# A minibinder against DNA polymerase III subunit delta

The target is DNA polymerase III subunit delta from Flavobacteriales.

Target sequence: MFVYLDMFLNDVLGHDVQKKSLAGSLAVKRVPHAQLFEGADGNGLLTVALAYANTVVCGDNPRETSIRKALRMVHPDIHFVFPTAATSGIKTKPTSNDFLNKWRGFVSEQPFGSLYNWMRYLEAENKQGIINVNDALSVIEKVRFKSFEGGWKCVIIWHAEKLTLAASNKLLKSIEEPPAKTLFILLCPDAYKLIATIRSRCQRTRFGGVEQNLIAQHLEKKGVARTLSAAVASQSKGNVGKALELVGQQNELAQYEDWFVAWVRTAFRAKGNKAVVLELSKWSQSLASKGIETQKQFLSFAIQTFRAALMNHYKLEAVASFHPKTDFKLERFASFIHGANILPIITSLEDSIYHLSRNGSPQMIFAELSFKLTRLLHTKA

Starting binder sequence: MDFFEVLEELLREFRKHLSPEHFEEIFEELKDEAKAKGLSDDEIKLAYEILKEVFRDFMESLE

Modelled complex:
């Protein structure tokens, strides 16, 4: 029977040198009790930290139940500390323990996510996340007791630079003189944002970017086209989180093109076939069900597209910069845009954005806009 | 008047009221005006179906 002792680390994207060093320390049973992973969000520090913690805690001959708990981030001997802020659900004195379910969801969906991405996930993007003294006290209490499964206990402190001074001081003794079989993994973008006494007690491991070819391969495995994957991987400069962000931006633009094409074609068809008017109405209500930021971004996209169509109609250079992400044919669309209808169309789109920003009813706004668009697309030049 | 011009006007009138429990009453008041502006009985039926769905969607969004 073959037991795969470093299975968690082998699945981590990139960082072969650091992974071999960590695995080597495990093989000789010389695990530094306090470790500091330094590097930018999006480089995958958390993926390495999770894999390493899972390997240390599950041990040499892991039980299937321990592996399953570790992979689900519910292992009782792995403790998570991360920045938090007050939210609508947790209004006072929030701690990491209050958000463990959201944390598991976030890490599962965005393993290369930044602190900003986490704060957005909490619906607290306008707040500074902190790790307060209550977080520190909670984890100190947990690590003082015997491990649940009899082996190692691990504490992962994500964005350790967000420790308050009080929290840092409380953790200092545990980091200097940890309880038996206790591992602290601190992650931060810049080690010099930690107090010097904590930093000096940690074995530092620096994590640079991931190789571009590995990022491209990762994107291809997720279904991103090869050419886009290569371009995005190059532009990301080793940051997997940035690469994923760039892919998401391209997907949004393609989605807006699809919506725009469907909307405009249906609006145009509705003039000559009143049965299509119900189709247009239903489509407009689909737009009305989107969030306000999506609605405003789509309308801004539509404004840009109508302007590009006008410039195509007059054969202006700005059309050369319009690069559709779908099979949309700007040239055919541009034949319907002219001096008599462009201003009313743009004005209607801008008015709709204004009224949405003023808490107007999206249902009424998009319905009216859609029927006006039908009329305006058929205005004679 | 063009059907879409009348439909836009009907939407603006319903927006002024924003009273879903009175939708049927309000539409009956506007029906004669729509007919006077040239809508056929079939076009009025279509306008009714559209406005009813838009108002229903609006009310559901408030839940």
């Amino acid at each position: 029977m073959f037991v795969y002792l470093d299975m968690f680390l082998n699945d981590v994207l990139g960082h072969d040198v650091q992974k071999k060093s960590l695995a080597g320390s495990l093989a000789v049973k010389r695990v530094p009790h306090a470790q500091l992973f330094e590097g930018a969000d999006g480089n995958g520090l958390l993926t390495v930290a999770l894999a390493y913690a899972n390997t240390v805690v599950c041990g040499d001959n892991p039980r299937e139940t321990s592996i399953r708990k570790a992979l689900r981030m519910v292992h009782p001997d792995i403790h998570f500390v991360f920045p938090t802020a007050a939210t609508s659900g947790i209004k006072t004195k929030p701690t990491s323990n209050d958000f463990l379910n959201k944390w598991r969801g976030f890490v599962s969906e965005q393993p290369f996510g930044s602190l900003y991405n986490w704060m957005r996930y909490l619906e607290a993007e306008n707040k500074q996340g902190i790790i307060n003294v209550n977080d520190a006290l909670s984890v100190i209490e947990k690590v003082r007791f015997k491990s649940f499964e009899g082996g190692w206990k691990c504490v992962i402190i994500w964005h350790a630079e967000k420790l308050t001074l009080a929290a840092s001081n409380k953790l200092l003794k545990s980091i200097e003189e940890p309880p038996a079989k206790t591992l602290f993994i601190l992650l931060c973008p810049d080690a010099y944002k930690l107090i010097a006494t904590i930093r000096s007690r940690c074995q530092r491991t620096r994590f640079g970017g991931v190789e571009q070819n590995l990022i491209a391969q990762h994107l291809e495995k997720k279904g991103v086209a090869r050419t886009l994957s290569a371009a995005v991987a190059s532009q990301s400069k080793g940051n997997v989180g940035k690469a994923l962000e760039l892919v998401g931006q391209q997907n949004e633009l393609a989605q807006y093109e699809d919506w725009f094409v469907a909307w405009v074609r249906t609006a145009f068809r509705a003039k000559g076939n009143k049965a299509v008017v119900l189709e247009l109405s239903k489509w407009s209500q689909s737009l009305a069900s989107k969030g306000i930021e999506t609605q405003k971004q789509f309308l801004s996209f539509a404004i840009q597209t109508f302007r590009a169509a006008l410039m195509n109609h007059y054969k202006l250079e700005a059309v050369a910069s319009f690069h559709p992400k779908t099979d949309f044919k700007l040239e055919r669309f541009a034949s319907f845009i002219h001096g008599a209808n462009i201003l009313p169309i743009i004005t209607s789109l801008e008015d709709s954005i204004y009224h949405l920003s003023r808490n107007g009813s999206p249902q009424m706004i998009f319905a009216e806009l859609s029927f006006k668009l039908t009329r305006l697309l058929h205005t004679k030049a | 008047m063009d059907f879409f011009e009348v439909l836009e006007e009907l939407l603006r009138e319903f927006r002024k009221h924003l009273s879903p429990e009175h939708f049927e009453e309000i539409f009956e008041e506007l029906k004669d005006e729509a007919k006077a502006k040239g809508l056929s009985d079939d076009e009025i039926k279509l306008a009714y179906e559209i406005l009813k769905e838009v108002f229903r969607d609006f009310m559901e969004s408030l839940e």

All structures and outcomes described here are computed predictions, and none has been confirmed by experiment.

## Helix 3 and its target neighbors

The first variant, F58P, is strongly disfavored by the calculation relative to the starting design, which serves as the incumbent. F58, in the binder's third helix, rests against target residues S361, Q363 and M364. With proline there, the binder cannot be placed reliably. Proline removes the aromatic ring and lacks the backbone NH that a helix needs, so both packing and helix shape may suffer.

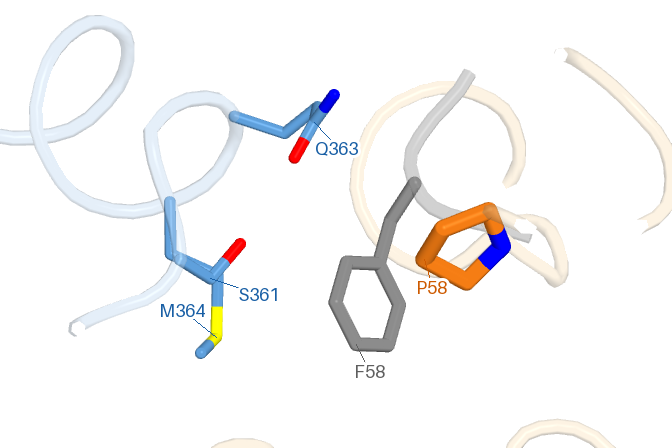
The F58P swap beside target residues S361, Q363 and M364, with the old side chain in gray, the new one in orange and the target's residues in blue. Dashes in these pictures mark polar contacts in a single prediction; the text goes by what most predictions agree on, which may be fewer bonds.

L46A is expected to be a much weaker binder than the incumbent. Earlier in the same helix, L46 lies against the target's K274, V277 and L278, and the alanine variant has no dependable bound arrangement. Alanine suits a helix well, so the likely cost is the loss of leucine's reach into this largely nonpolar patch.

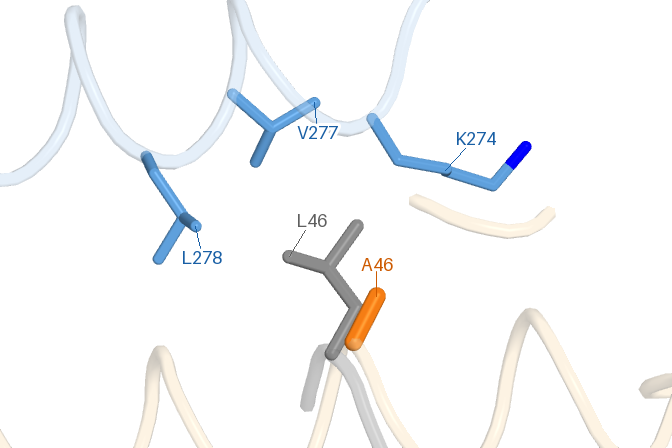
The L46A swap with target residues K274, V277 and L278.

The calculation disfavors F58Q. Glutamine makes a hydrogen bond to target S361 but gives up the ring's packing against S361, Q363 and M364, and the binder's V54 loses touch with target Q285. An exposed hydrogen bond, which competes with water, seems a poor exchange for a broad aromatic face.

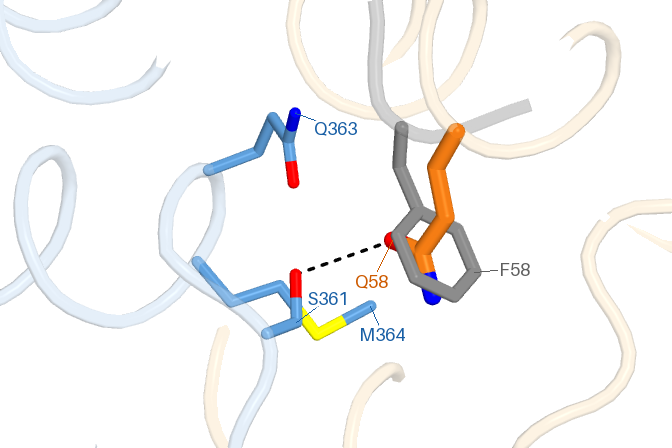
The F58Q swap with target residues S361, Q363 and M364.

## Helix 1 and the neighboring face of helix 3

With F3D, predicted binding is far weaker. F3, near the start of the binder's first helix, covers target V277, while the aspartate variant leaves the binding mode uncertain. A short, charged side chain probably cannot shield the valine and is costly to strip of water beside it.

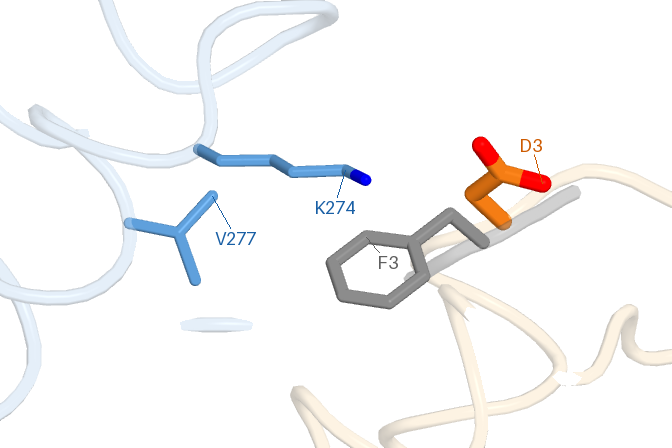
The F3D swap near target residues K274 and V277.

The pair D2E/V54Q is heavily disfavored by the calculation. In the incumbent, the binder's loop residue D2 forms a salt bridge with target K271, and V54 in helix 3 nestles among the target's Q285, Q363, M364 and A367. The variant yields no trustworthy complex. Glutamate preserves the charge at position 2, so the longer, polar side chain at 54 is the likelier cause, though neither swap is tested alone.

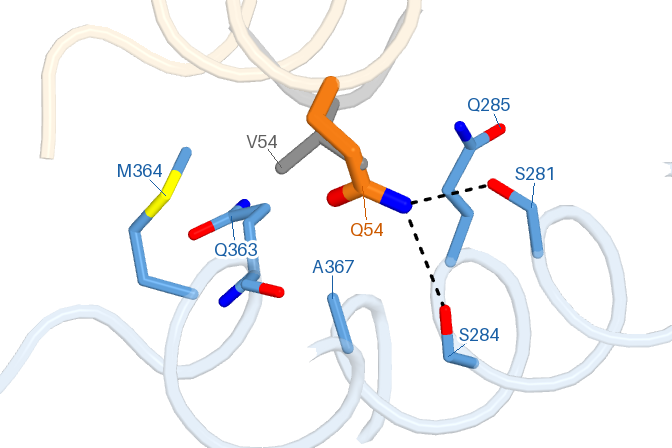
The V54Q swap amid target residues that include Q285, Q363, M364 and A367.

E8L is also expected to bind much more weakly. From helix 1, E8 leans on the target's F371 and K372, hydrogen-bonds to the K372 backbone and forms a salt bridge with R375. Leucine could offer nonpolar surface but neither polar interaction, and the binder's position becomes ill defined. This basic part of the target appears to call for a carboxylate.

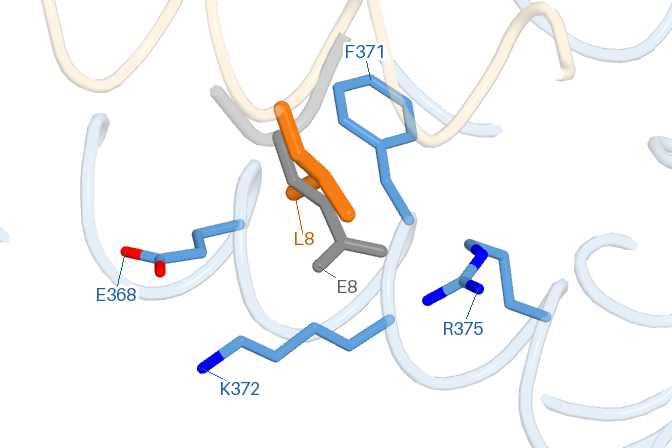
The E8L swap with target residues E368, F371, K372 and R375.

F4Y/F55A comes out as a weaker predicted binder than the incumbent. F4, in helix 1, sits among target residues A270, K271, V277, F371 and T374. Tyrosine adds a hydrogen bond to the A270 backbone but loses F371. In helix 3, alanine gives up F55's contact with target M364, which the binder's F14 now meets. E8 also loses its backbone hydrogen bond, and V54 its contact with target Q285. Reduced nonpolar packing is a plausible explanation, but the cost cannot be assigned to either swap.

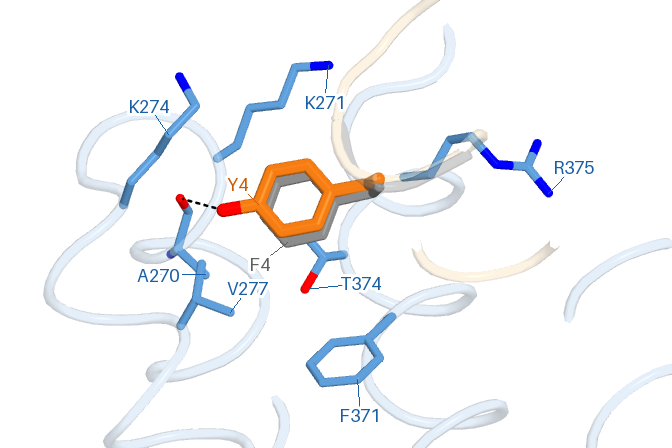
The F4Y swap among target residues that include A270, K271, V277, F371 and T374.

## Around target residues Q285 and M364

The calculation strongly disfavors F3E/D57W. The incumbent's F3 touches target V277, and its D57, in helix 3, touches target Q285. After the swaps, no reliable placement emerges. An acid at position 3 echoes F3D and could account for the result by itself, so little can be concluded about tryptophan at 57.

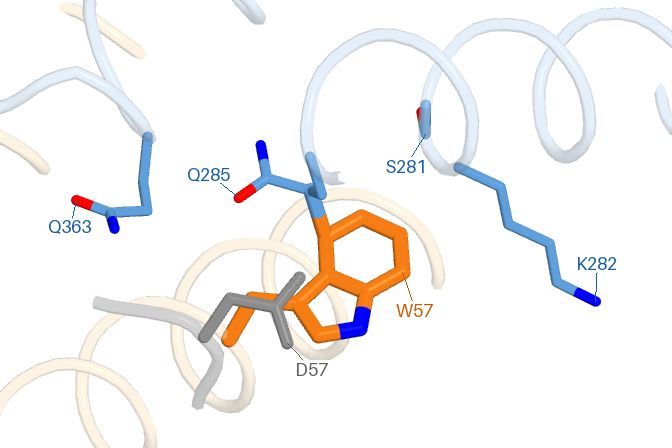
The D57W swap near target residues S281, K282, Q285 and Q363.

D57L is favored by the calculation and becomes the incumbent. Leucine lies against target Q285, as aspartate did, so the contacts alone do not explain the gain. It may cover the glutamine's methylene groups without the cost of partly burying a charge, and it is also a better helix former. The salt bridge between binder D2 and target K271 disappears, suggesting that this pairing is dispensable.

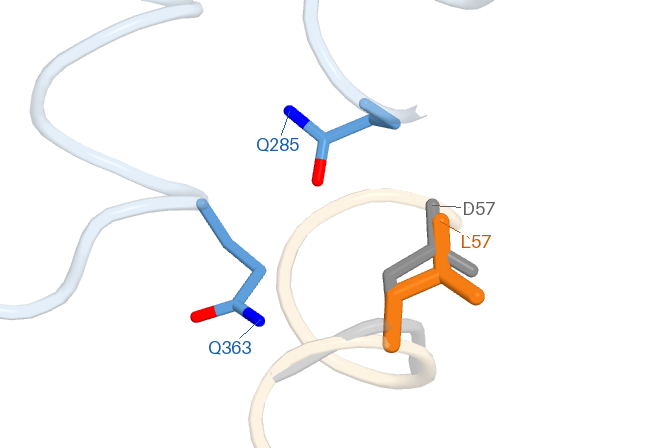
The D57L swap with target residues Q285 and Q363.

Built on that design, L11F/K35R/V54T/F58Y is expected to be a stronger binder, and the whole set is carried forward as the new incumbent. In helix 1, F11 keeps leucine's contacts with the target's A367, E368 and F371 and extends to M364. T54, similar in shape to valine, retains target Q363 and M364 but releases Q285. Y58 stays against S361 and Q363 while leaving M364. Position 35, in helix 2, has no lasting target contact with either side chain, and binder E8 no longer rests on target E368. The wider reach of F11 is an attractive explanation, but no variant isolates it.

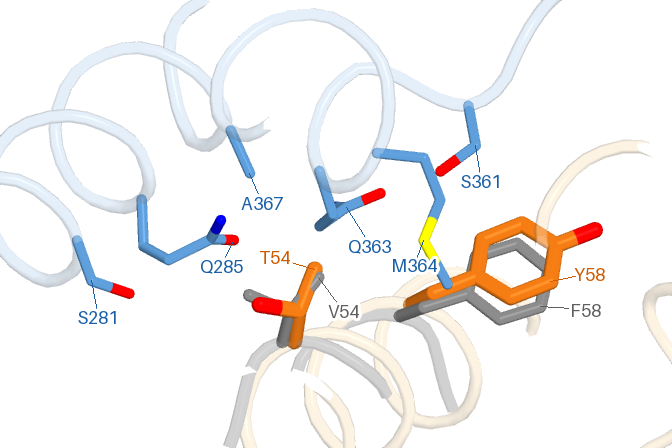
The V54T and F58Y swaps near target residues that include Q285, S361, Q363 and M364.

E13L/H22F/F55Y/L57S is disfavored by the calculation against this incumbent. Binder positions 13, in helix 1, and 22, in a loop, make no steady contact before or after, and Y55 meets target M364 as phenylalanine did. Serine at 57 only grazes the target's Q285 and Q363, where leucine lay against Q285. Elsewhere, binder L46 loses target V277, while D2, R15 and E43 gain contacts with target K271, I365 and K274, respectively. Thinner coverage of Q285 would fit the earlier result for D57L, although the other swaps may contribute.

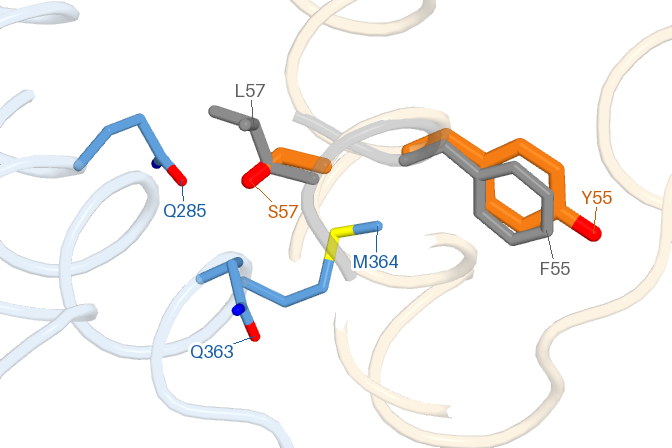
The L57S and F55Y swaps with target residues Q285, Q363 and M364.

## Helix 2 and the middle of helix 3

For K37L, the calculation points to a weaker binder. Position 37 lies in helix 2 and has no steady target contact as lysine or leucine, so any effect is presumably indirect. The binder's F4 trades target F371 for R375, and L46 loses target V277 and L278, while F3 and E43 engage target K274. Nonpolar contacts thus give way to contacts with charged residues, but why this distant swap shifts them is unclear.

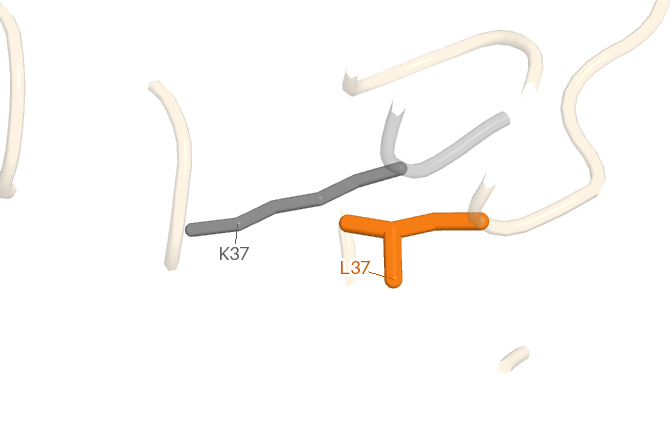
The K37L swap, with no target residue close enough to be drawn.

F14M/L46Y/E49K/T54H is strongly disfavored by the calculation. Position 14, in helix 1, only brushes target M364 either way, and K49 in helix 3 drops glutamate's faint contact with target L278. Y46 hydrogen-bonds to the target's K274 backbone but forfeits leucine's packing with K274, V277 and L278. H54 hydrogen-bonds to target S281 and the Q363 backbone and touches Q285, M364 and A367, while binder I50 loses target F371. The binder's R12, R15 and E43 pick up peripheral contacts. The added hydrogen bonds apparently fail to repay the lost nonpolar packing, which agrees with L46A without singling out any swap.

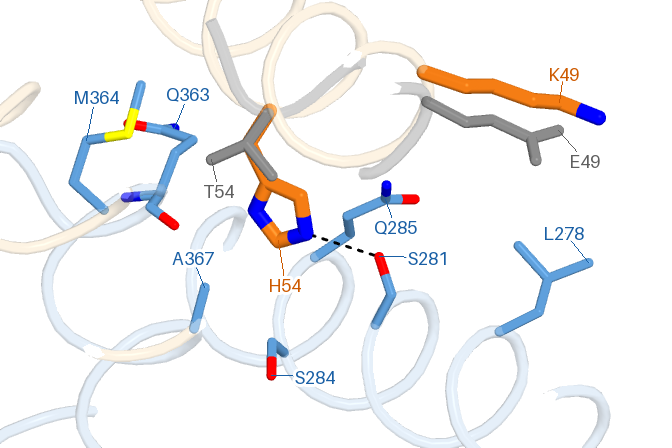
The T54H and E49K swaps near target residues that include L278, S281, Q285, Q363, M364 and A367.

Weaker binding is predicted for I26V/E49Y. Position 26, in helix 2, makes no steady target contact, and tyrosine at 49 skims target L278 just as glutamate did. The surrounding changes repeat those of K37L, including the loss of target F371 by F4 and of V277 and L278 by L46. The swapped residues' own contacts do not explain the outcome, but the repetition suggests that this nonpolar packing matters.

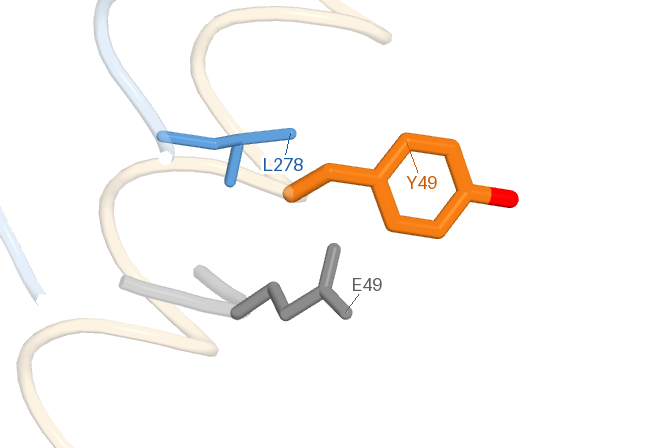
The E49Y swap beside target residue L278.

The calculation favors E43D/I50F, and both helix 3 swaps are kept. In the incumbent, E43 has no steady partner, whereas D43 rests against target K274 and forms a salt bridge with it. I50 touches the target's L278 and F371, while F50 leaves L278 and spans V277, L280, S281, A367 and F371. Binder F4 also gains target L280 and R375 as it loses K271, F3 gains K274, and T54 leaves Q363 and M364. The larger ring plausibly fills the space between the target's helices better, though the salt bridge may share the credit.

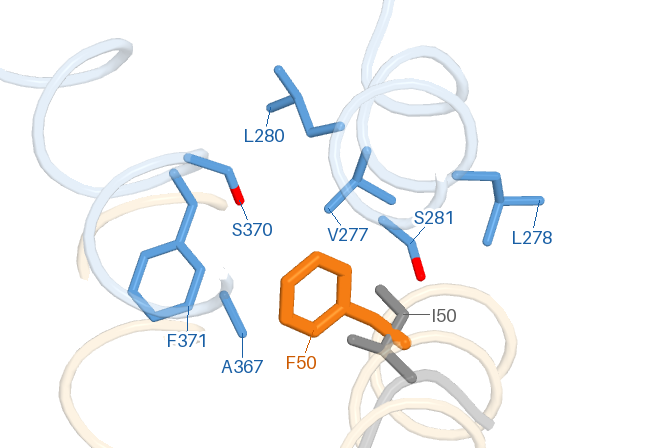
The I50F swap among target residues that include V277, L280, S281, A367 and F371.

## What the target asks of a binder

This last incumbent, carrying L11F/K35R/E43D/I50F/V54T/D57L/F58Y, is the best design overall. Its interface is modelled with confidence, and it is expected to be a much stronger binder than the starting design.

Final binder sequence: MDFFEVLEELFREFRKHLSPEHFEEIFEELKDEARAKGLSDDDIKLAYEFLKETFRLYMESLE

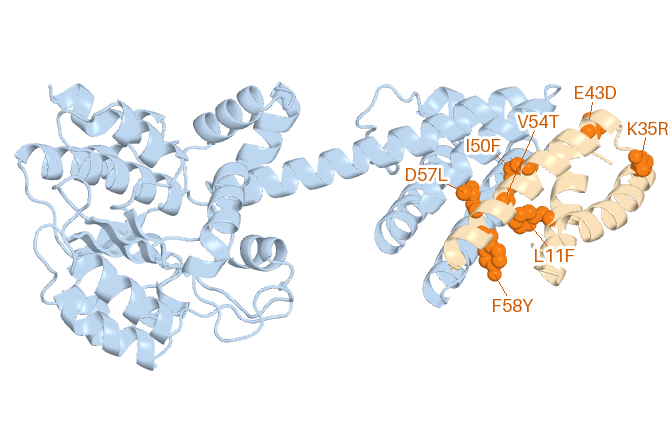
The final complex, with the target in pale blue, the binder in pale orange and the side chains that differ from the start as orange spheres.

The predictions favor a continuous nonpolar face, supplied by binder helices 1 and 3, over the target's V277, L278, L280, M364, A367 and F371. In the best design, phenylalanines at 3, 4, 11 and 50 carry this face together with L7 and L46. Toward the binder's C terminus, the favored arrangement has a compact residue at 54, leucine at 57 against target Q285, F55 on target M364, and an aromatic ring at 58 beside S361.

Around that core, the favored designs use complementary charges. Binder E8 pairs with target R375, D43 with K274, and R15 with E368. Only E8 is tested alone, and it appears important despite lying close to the like-charged target E368.

The predictions argue against acids at binder position 3, shrinking L46, replacing E8 with leucine, and proline or glutamine at 58. Larger polar residues at 46 and 54 also look unpromising, though they appear only in combined swaps. Throughout, a new hydrogen bond is a poor predicted trade for established nonpolar packing, and even swaps away from the target deserve checking for shifts in that packing.